The target is a catechol 2,3-dioxygenase-like enzyme of the lactoylglutathione lyase family.

Target sequence: MADDAPPRMRATSVSIGTPRPRQAAAFYAALLGWRVTADDGPGPGEPPEAGWAQVAPPRGETGLTINLEHERHFVAPVWPARPGEPLASQHLDVQVDGDLDAAVAHALACGARLADPQPQGDVRVMLDPDGHPFCLFV

Starting nanobody, numbered sequentially along the chain: QVKLEESGGGLVQAGGSLRLSCAASGSVYAIVLMGWFRQAPGKEREFVADIRVSNGKTYYADSVKGRFTIYRDNYKNTVYLQMNSLKPEDTAVYYCNAVVRLRRGNYWGQGTQVTVSS

All structures and binding effects described here are computed predictions, plausible but unmeasured.

In the first round, the predicted verdict on N55→D in the binder's CDR2 is reduced binding. Neither side chain keeps contact with the target. Elsewhere, binder R45 meets target G45, but binder R52 and R101 lose their salt bridges to target E71 and E69. The added negative charge may be unwelcome near this acidic patch. The starting design remains the running best.

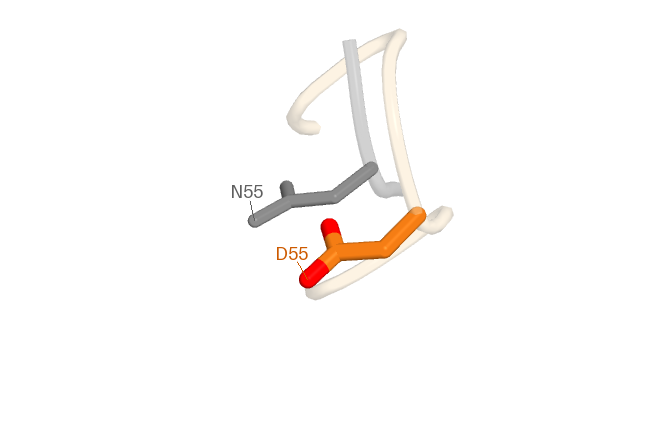
N55→D, with no target residue close enough to draw; close-ups show old side chains in gray, new ones in orange and target residues in blue. Throughout, dashed lines are the polar contacts of just the one model drawn; the description keeps to bonds found in a majority of the models.

Computationally, the binder carrying G56→D binds comparably to the running best. This CDR2 position is also off the interface, and binder R45 again reaches target G45. The salt bridges survive this time, so an extra acid in CDR2 is not always costly. G56 is retained.

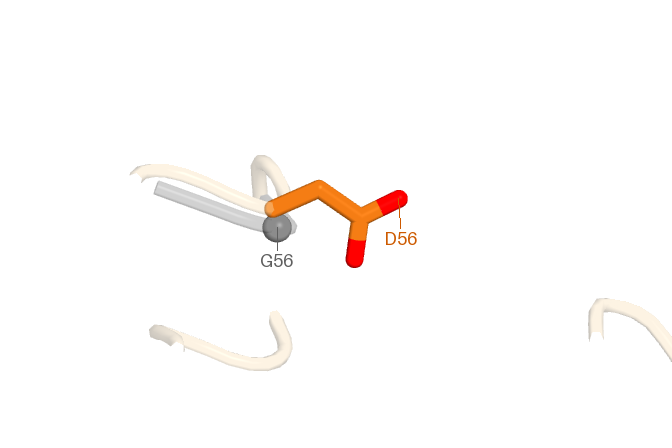
G56→D, with no target residue within drawing range.

The Y59→L, R101→K variant, set against the running best, is predicted to be a far weaker binder. No reliable bound arrangement emerges. The original Y59 in CDR2 lies against target H73, and R101 in CDR3 pairs with target E69. Leucine lacks the aromatic face, while lysine keeps the charge in a different geometry. Their effects cannot be separated, and both are dropped.

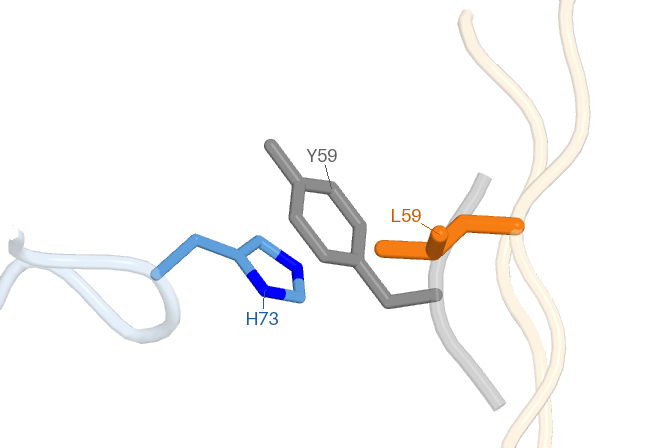
Y59→L beside target H73.

If R101→L is applied to the binder, binding is predicted to go up. The salt bridge to target E69 gives way to a glancing contact. Binder L33, F37 and R45 gain packing against target R72, P47 and G45, respectively, while F47 leaves R72 and N106 loses its hydrogen bond to target E46. The improved fit elsewhere may outweigh the lost charge pair. This variant becomes the running best.

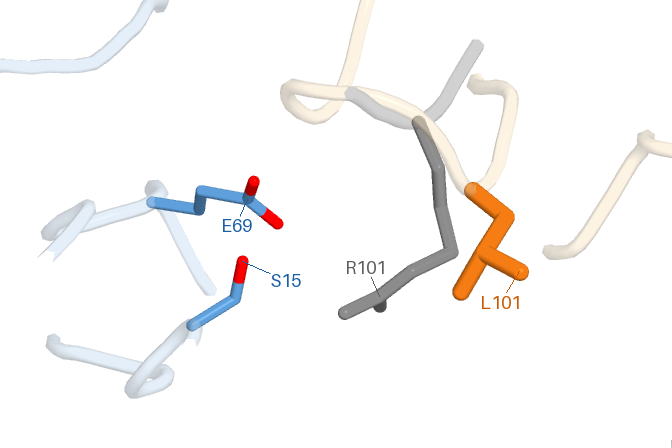
R101→L with target S15 and E69.

Consider D50→N with R103→I. Relative to the running best, predicted affinity is sharply lowered, and the binder cannot be placed with confidence. D50 in CDR2 forms a salt bridge with target R72 and both hydrogen-bonds to and rests against H73. R103 in CDR3 lies on target W52 and makes a backbone hydrogen bond with E69. Neutralizing D50 is a plausible cause, although losing arginine's long reach may contribute. Neither substitution is kept.

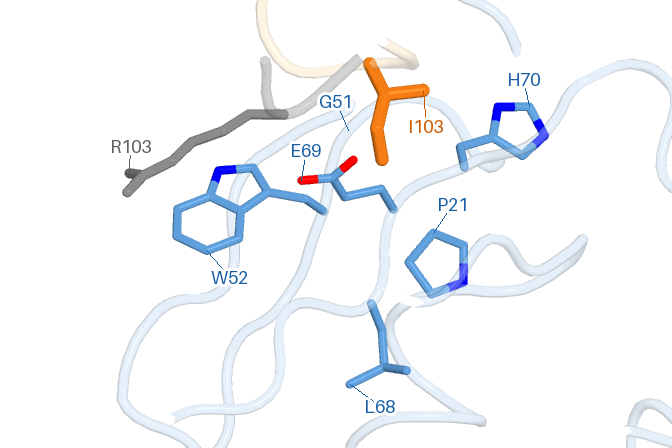
R103→I laid onto the earlier pose, with target P21, G51, W52, L68, E69 and H70.

There is reason to expect that N97→E makes binding much weaker. N97, at the base of CDR3, hydrogen-bonds to target R72, and the variant yields no dependable complex. Glutamate might seem a natural partner for arginine, but it is longer and would add an acid where binder D50 already supplies one. A small neutral amide appears to fit better, and N97 stays.

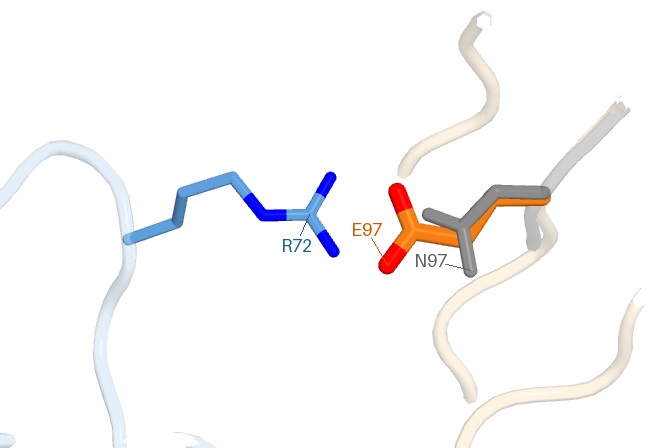
N97→E laid onto the earlier pose, with target R72.

The computed verdict on T58→I is essentially unchanged binding. Neither residue at this CDR2 position engages the target. Binder F47 regains contact with target R72 without evident benefit, and the substitution is set aside.

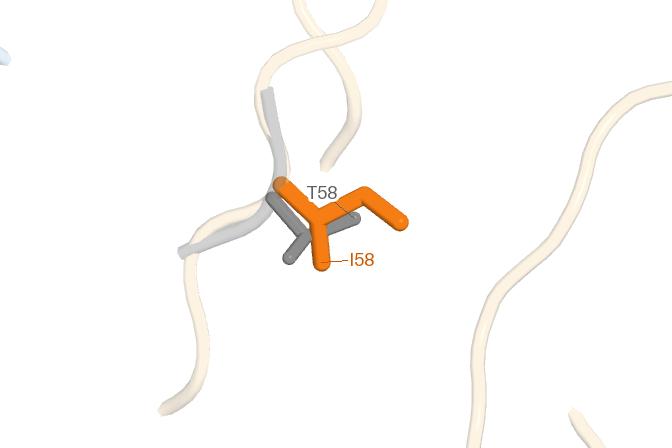
T58→I, with no target residue near enough to show.

Computationally, the binder carrying D50→E and Y59→E compares very unfavorably with the running best. The model finds no convincing placement. Glutamate at 50 preserves the charge but extends it beyond the position from which aspartate engages target R72 and H73. Glutamate at 59 removes the ring next to H73. Either could be responsible, and both are discarded.

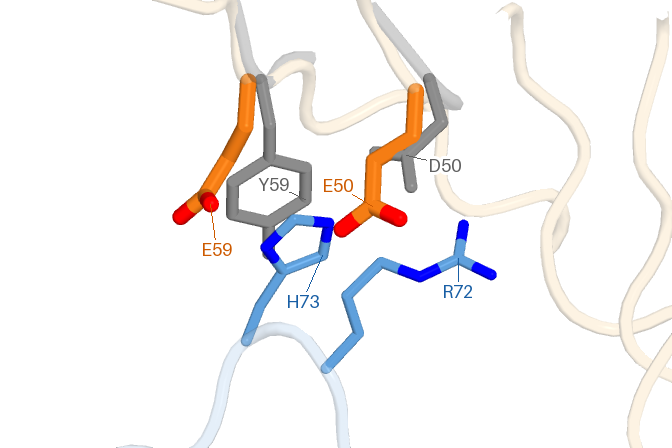
D50→E and Y59→E laid onto the earlier pose, with target R72 and H73.

The L101→R, N106→Q variant is predicted to be a far weaker binder than the running best. The restored arginine only grazes target E69. In CDR3, Q106 keeps asparagine's packing against target E46 and hydrogen bond to R72, and adds a hydrogen bond to E46. However, the binder shifts, gaining other contacts but losing those that L33, F37 and R45 acquired with R101→L. An extra hydrogen bond apparently does not compensate, and the pair is dropped.

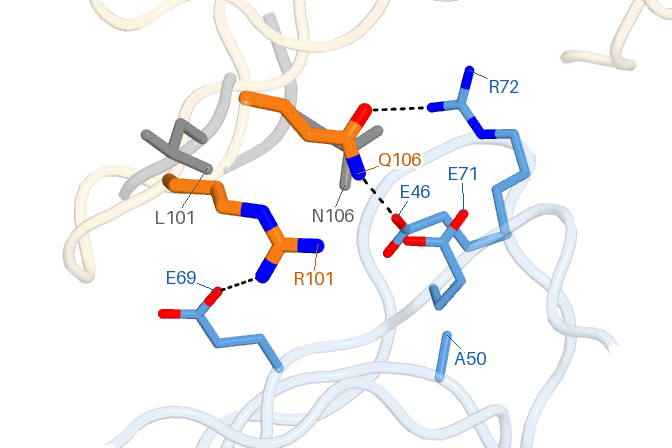
N106→Q and L101→R with target E46, A50, E69, E71 and R72.

If V32→K and T58→Q are applied, binding is expected to stay about flat. K32 in CDR1 brushes target E69, which valine does not reach, and position 58 stays clear of the target. Binder F47 recovers contact with target R72, but R103 and R104 lose their interactions with E69. Lysine may simply compete with them for the same acid. The running best is unchanged.

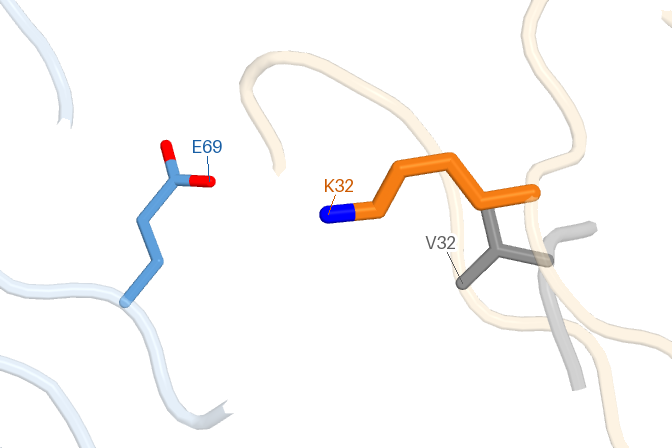
V32→K beside target E69.

Consider D50→T with R52→Q. Predicted affinity falls far below that of the running best, with no trustworthy bound structure. These CDR2 substitutions remove the charges that pair with target R72 and E71, respectively. Neutral polar groups seem inadequate at one or both positions, and neither is adopted.

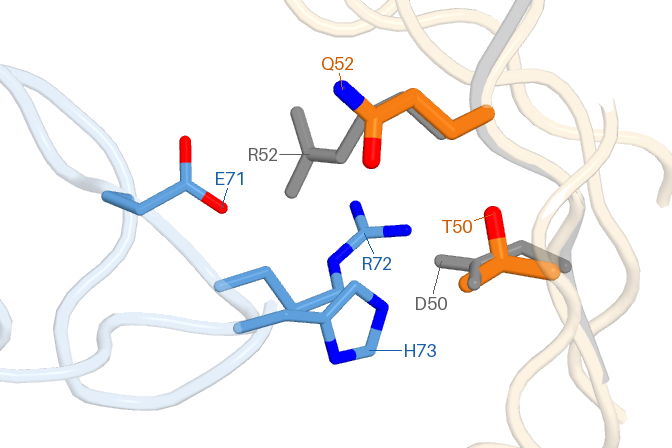
D50→T and R52→Q laid onto the earlier pose, with target E71, R72 and H73.

There is reason to expect that V32→K with L102→R makes binding stronger. Neither original residue holds contact with the target, whereas K32 lightly touches target E69 and E71, and R102 in CDR3 skims S13 and E69. The binder shifts: F37 moves from target P47 to G45, R45 reaches P44, F47 meets R72, and R103 loosens from W52 and E69. Positive charge near the acids may help. The earlier neutral result with K32 hints at a role for R102, but neither is tested alone. Both enter the running best.

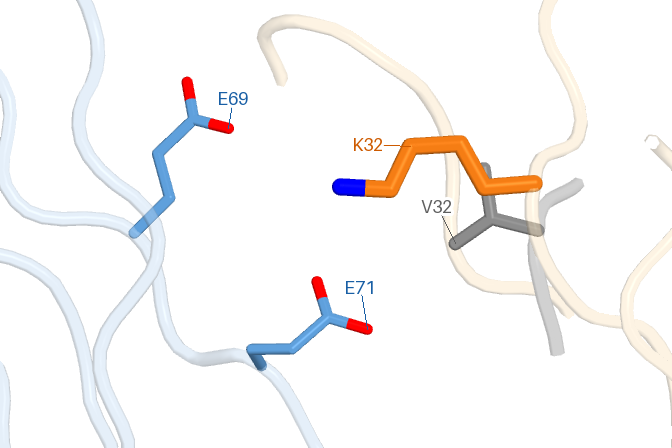
V32→K with target E69 and E71.

The predicted verdict on Y59→W with R103→Q is about the same binding. Tryptophan preserves an aromatic contact with target H73. Q103 remains marginal at target W52, as arginine now is, and also grazes E69. Binder F47 loses H73 and R52 loses its salt bridge to target E71, suggesting that this bridge is dispensable here. The pair is not carried forward.

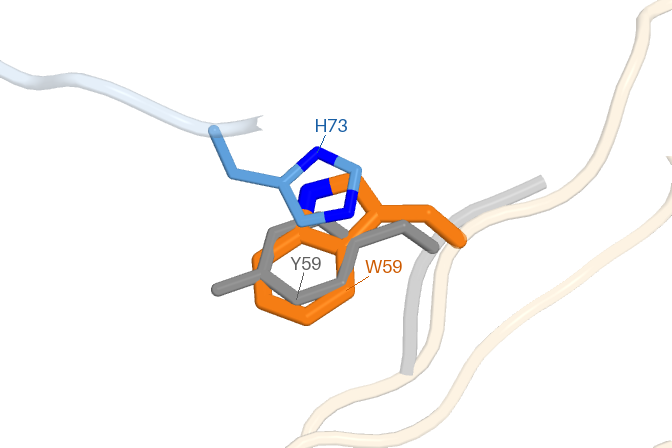
Y59→W beside target H73.

Computationally, the binder carrying Y59→T binds less favorably than the running best. Threonine still touches target H73, and no other contact changes. This single substitution suggests that a broad aromatic surface serves the histidine better than a small side chain does. Y59 stays.

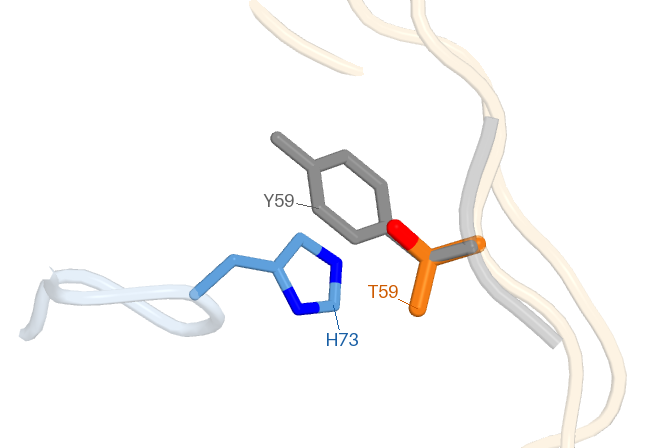
Y59→T beside target H73.

The Y59→S, R103→K variant is modelled as a weaker binder than the running best. Serine still reaches target H73, and lysine keeps arginine's faint contact with W52. Loss of the ring is the likelier explanation, given the threonine result, although it is not isolated here. Both are dropped.

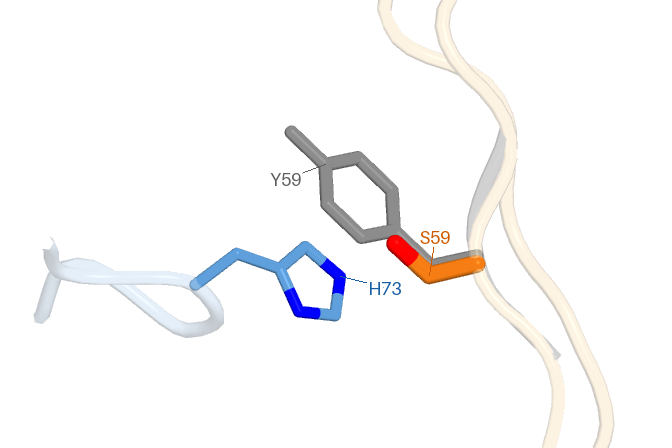
Y59→S beside target H73.

If R102→Q and N106→R are applied, binding is predicted to go down sharply. Q102 loses the light contacts with target S13 and E69. R106 replaces a hydrogen bond to target E46 with salt bridges to D40 and E46, packing against E46 and a hydrogen bond to the G41 backbone. The binder shifts, with W108 engaging E46, F37 returning to P47 and R45 leaving P44. These seemingly favorable contacts do not explain the decline, and the pair is rejected.

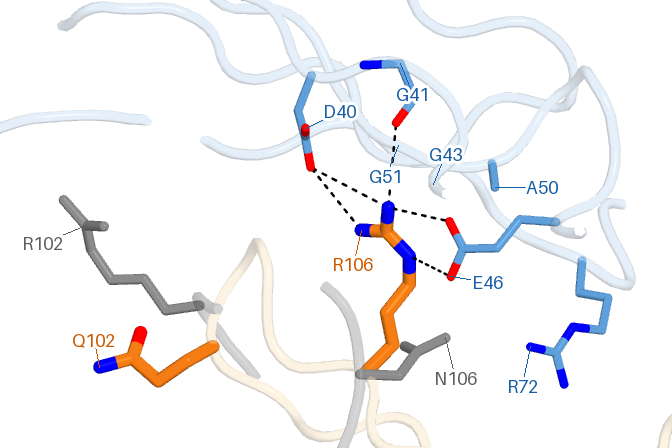
N106→R and R102→Q with target D40, G41, G43, E46, A50, G51 and R72.

Consider L33→F with Y59→N. Relative to the running best, computed affinity is lowered. L33 in CDR1 rests against both target R72 and H73, but phenylalanine keeps only H73. N59 retains contact with H73 and adds a hydrogen bond. Binder R103 takes over target W52 from R104 and pairs with D40, while N106 bonds to R72. These gains may not offset the lost ring at 59 or leucine's fit, and neither substitution is kept.

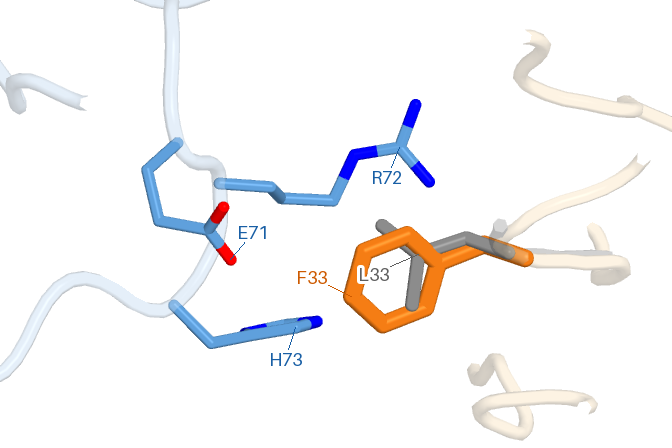
L33→F with target E71, R72 and H73.

There is reason to expect that M34→L with R104→S makes binding stronger. Position 34 in CDR1 contacts the target in neither form. In CDR3, R104 gives up a salt bridge to target D40 and contact with W52, while serine nestles against H70 and hydrogen-bonds to its backbone. The binder shifts, bringing R103 onto target W52, F37 onto P47 and N106 against E46, as F47 leaves R72 and R45 leaves P44. The smaller side chain may let the loop seat more closely, although L34 could contribute indirectly. Both are kept.

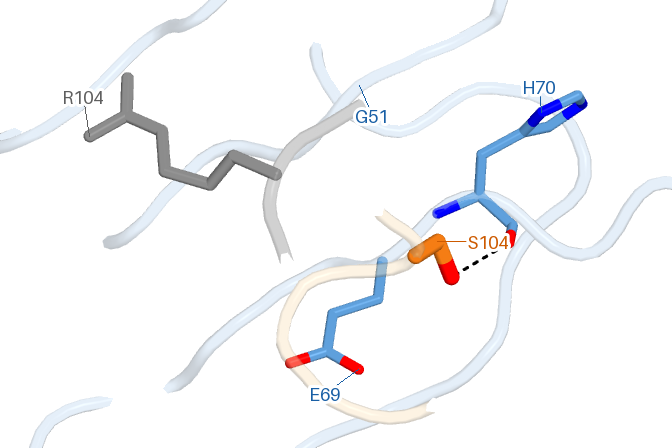
R104→S with target G51, E69 and H70, the old binder laid onto the new pose.

The best design overall carries V32→K, M34→L, R101→L, L102→R and R104→S. It has a confidently modelled interface and is predicted to bind far better than the starting design.

Final sequence: QVKLEESGGGLVQAGGSLRLSCAASGSVYAIKLLGWFRQAPGKEREFVADIRVSNGKTYYADSVKGRFTIYRDNYKNTVYLQMNSLKPEDTAVYYCNAVVLRRSGNYWGQGTQVTVSS

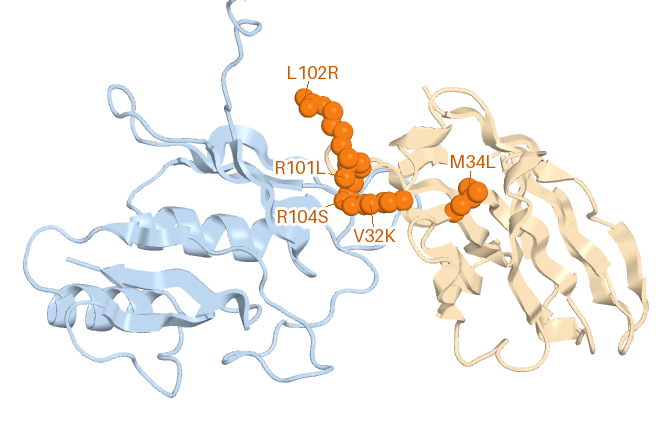
The final complex, with the target in pale blue, the binder in pale orange and side chains that differ from the start as orange spheres.

The predictions favor a binder built around target R72 and H73. Binder D50 supplies a short acid to both, N97 and N106 offer neutral amides to R72, and L33, F37 and F47 provide hydrophobic packing. Position 59 favors an aromatic ring against H73, with tyrosine retained and tryptophan apparently tolerated. Around this core, binder R52 pairs with target E71, R103 lies on W52, a small polar S104 meets the H70 backbone, and framework R45, W108 and F37 cover target G45, E46 and P47. Leucine is preferred to arginine at 101, and basic residues at 32 and 102 help as a pair.

The predictions argue against glutamate at 97, aspartate at 55 and non-aromatic residues at 59. Every variant that replaces D50 or enlarges N106 also fares much worse, though each includes a second substitution. Added salt bridges and hydrogen bonds are not sufficient in themselves, and seem to matter less than preserving the fit around target R72 and H73.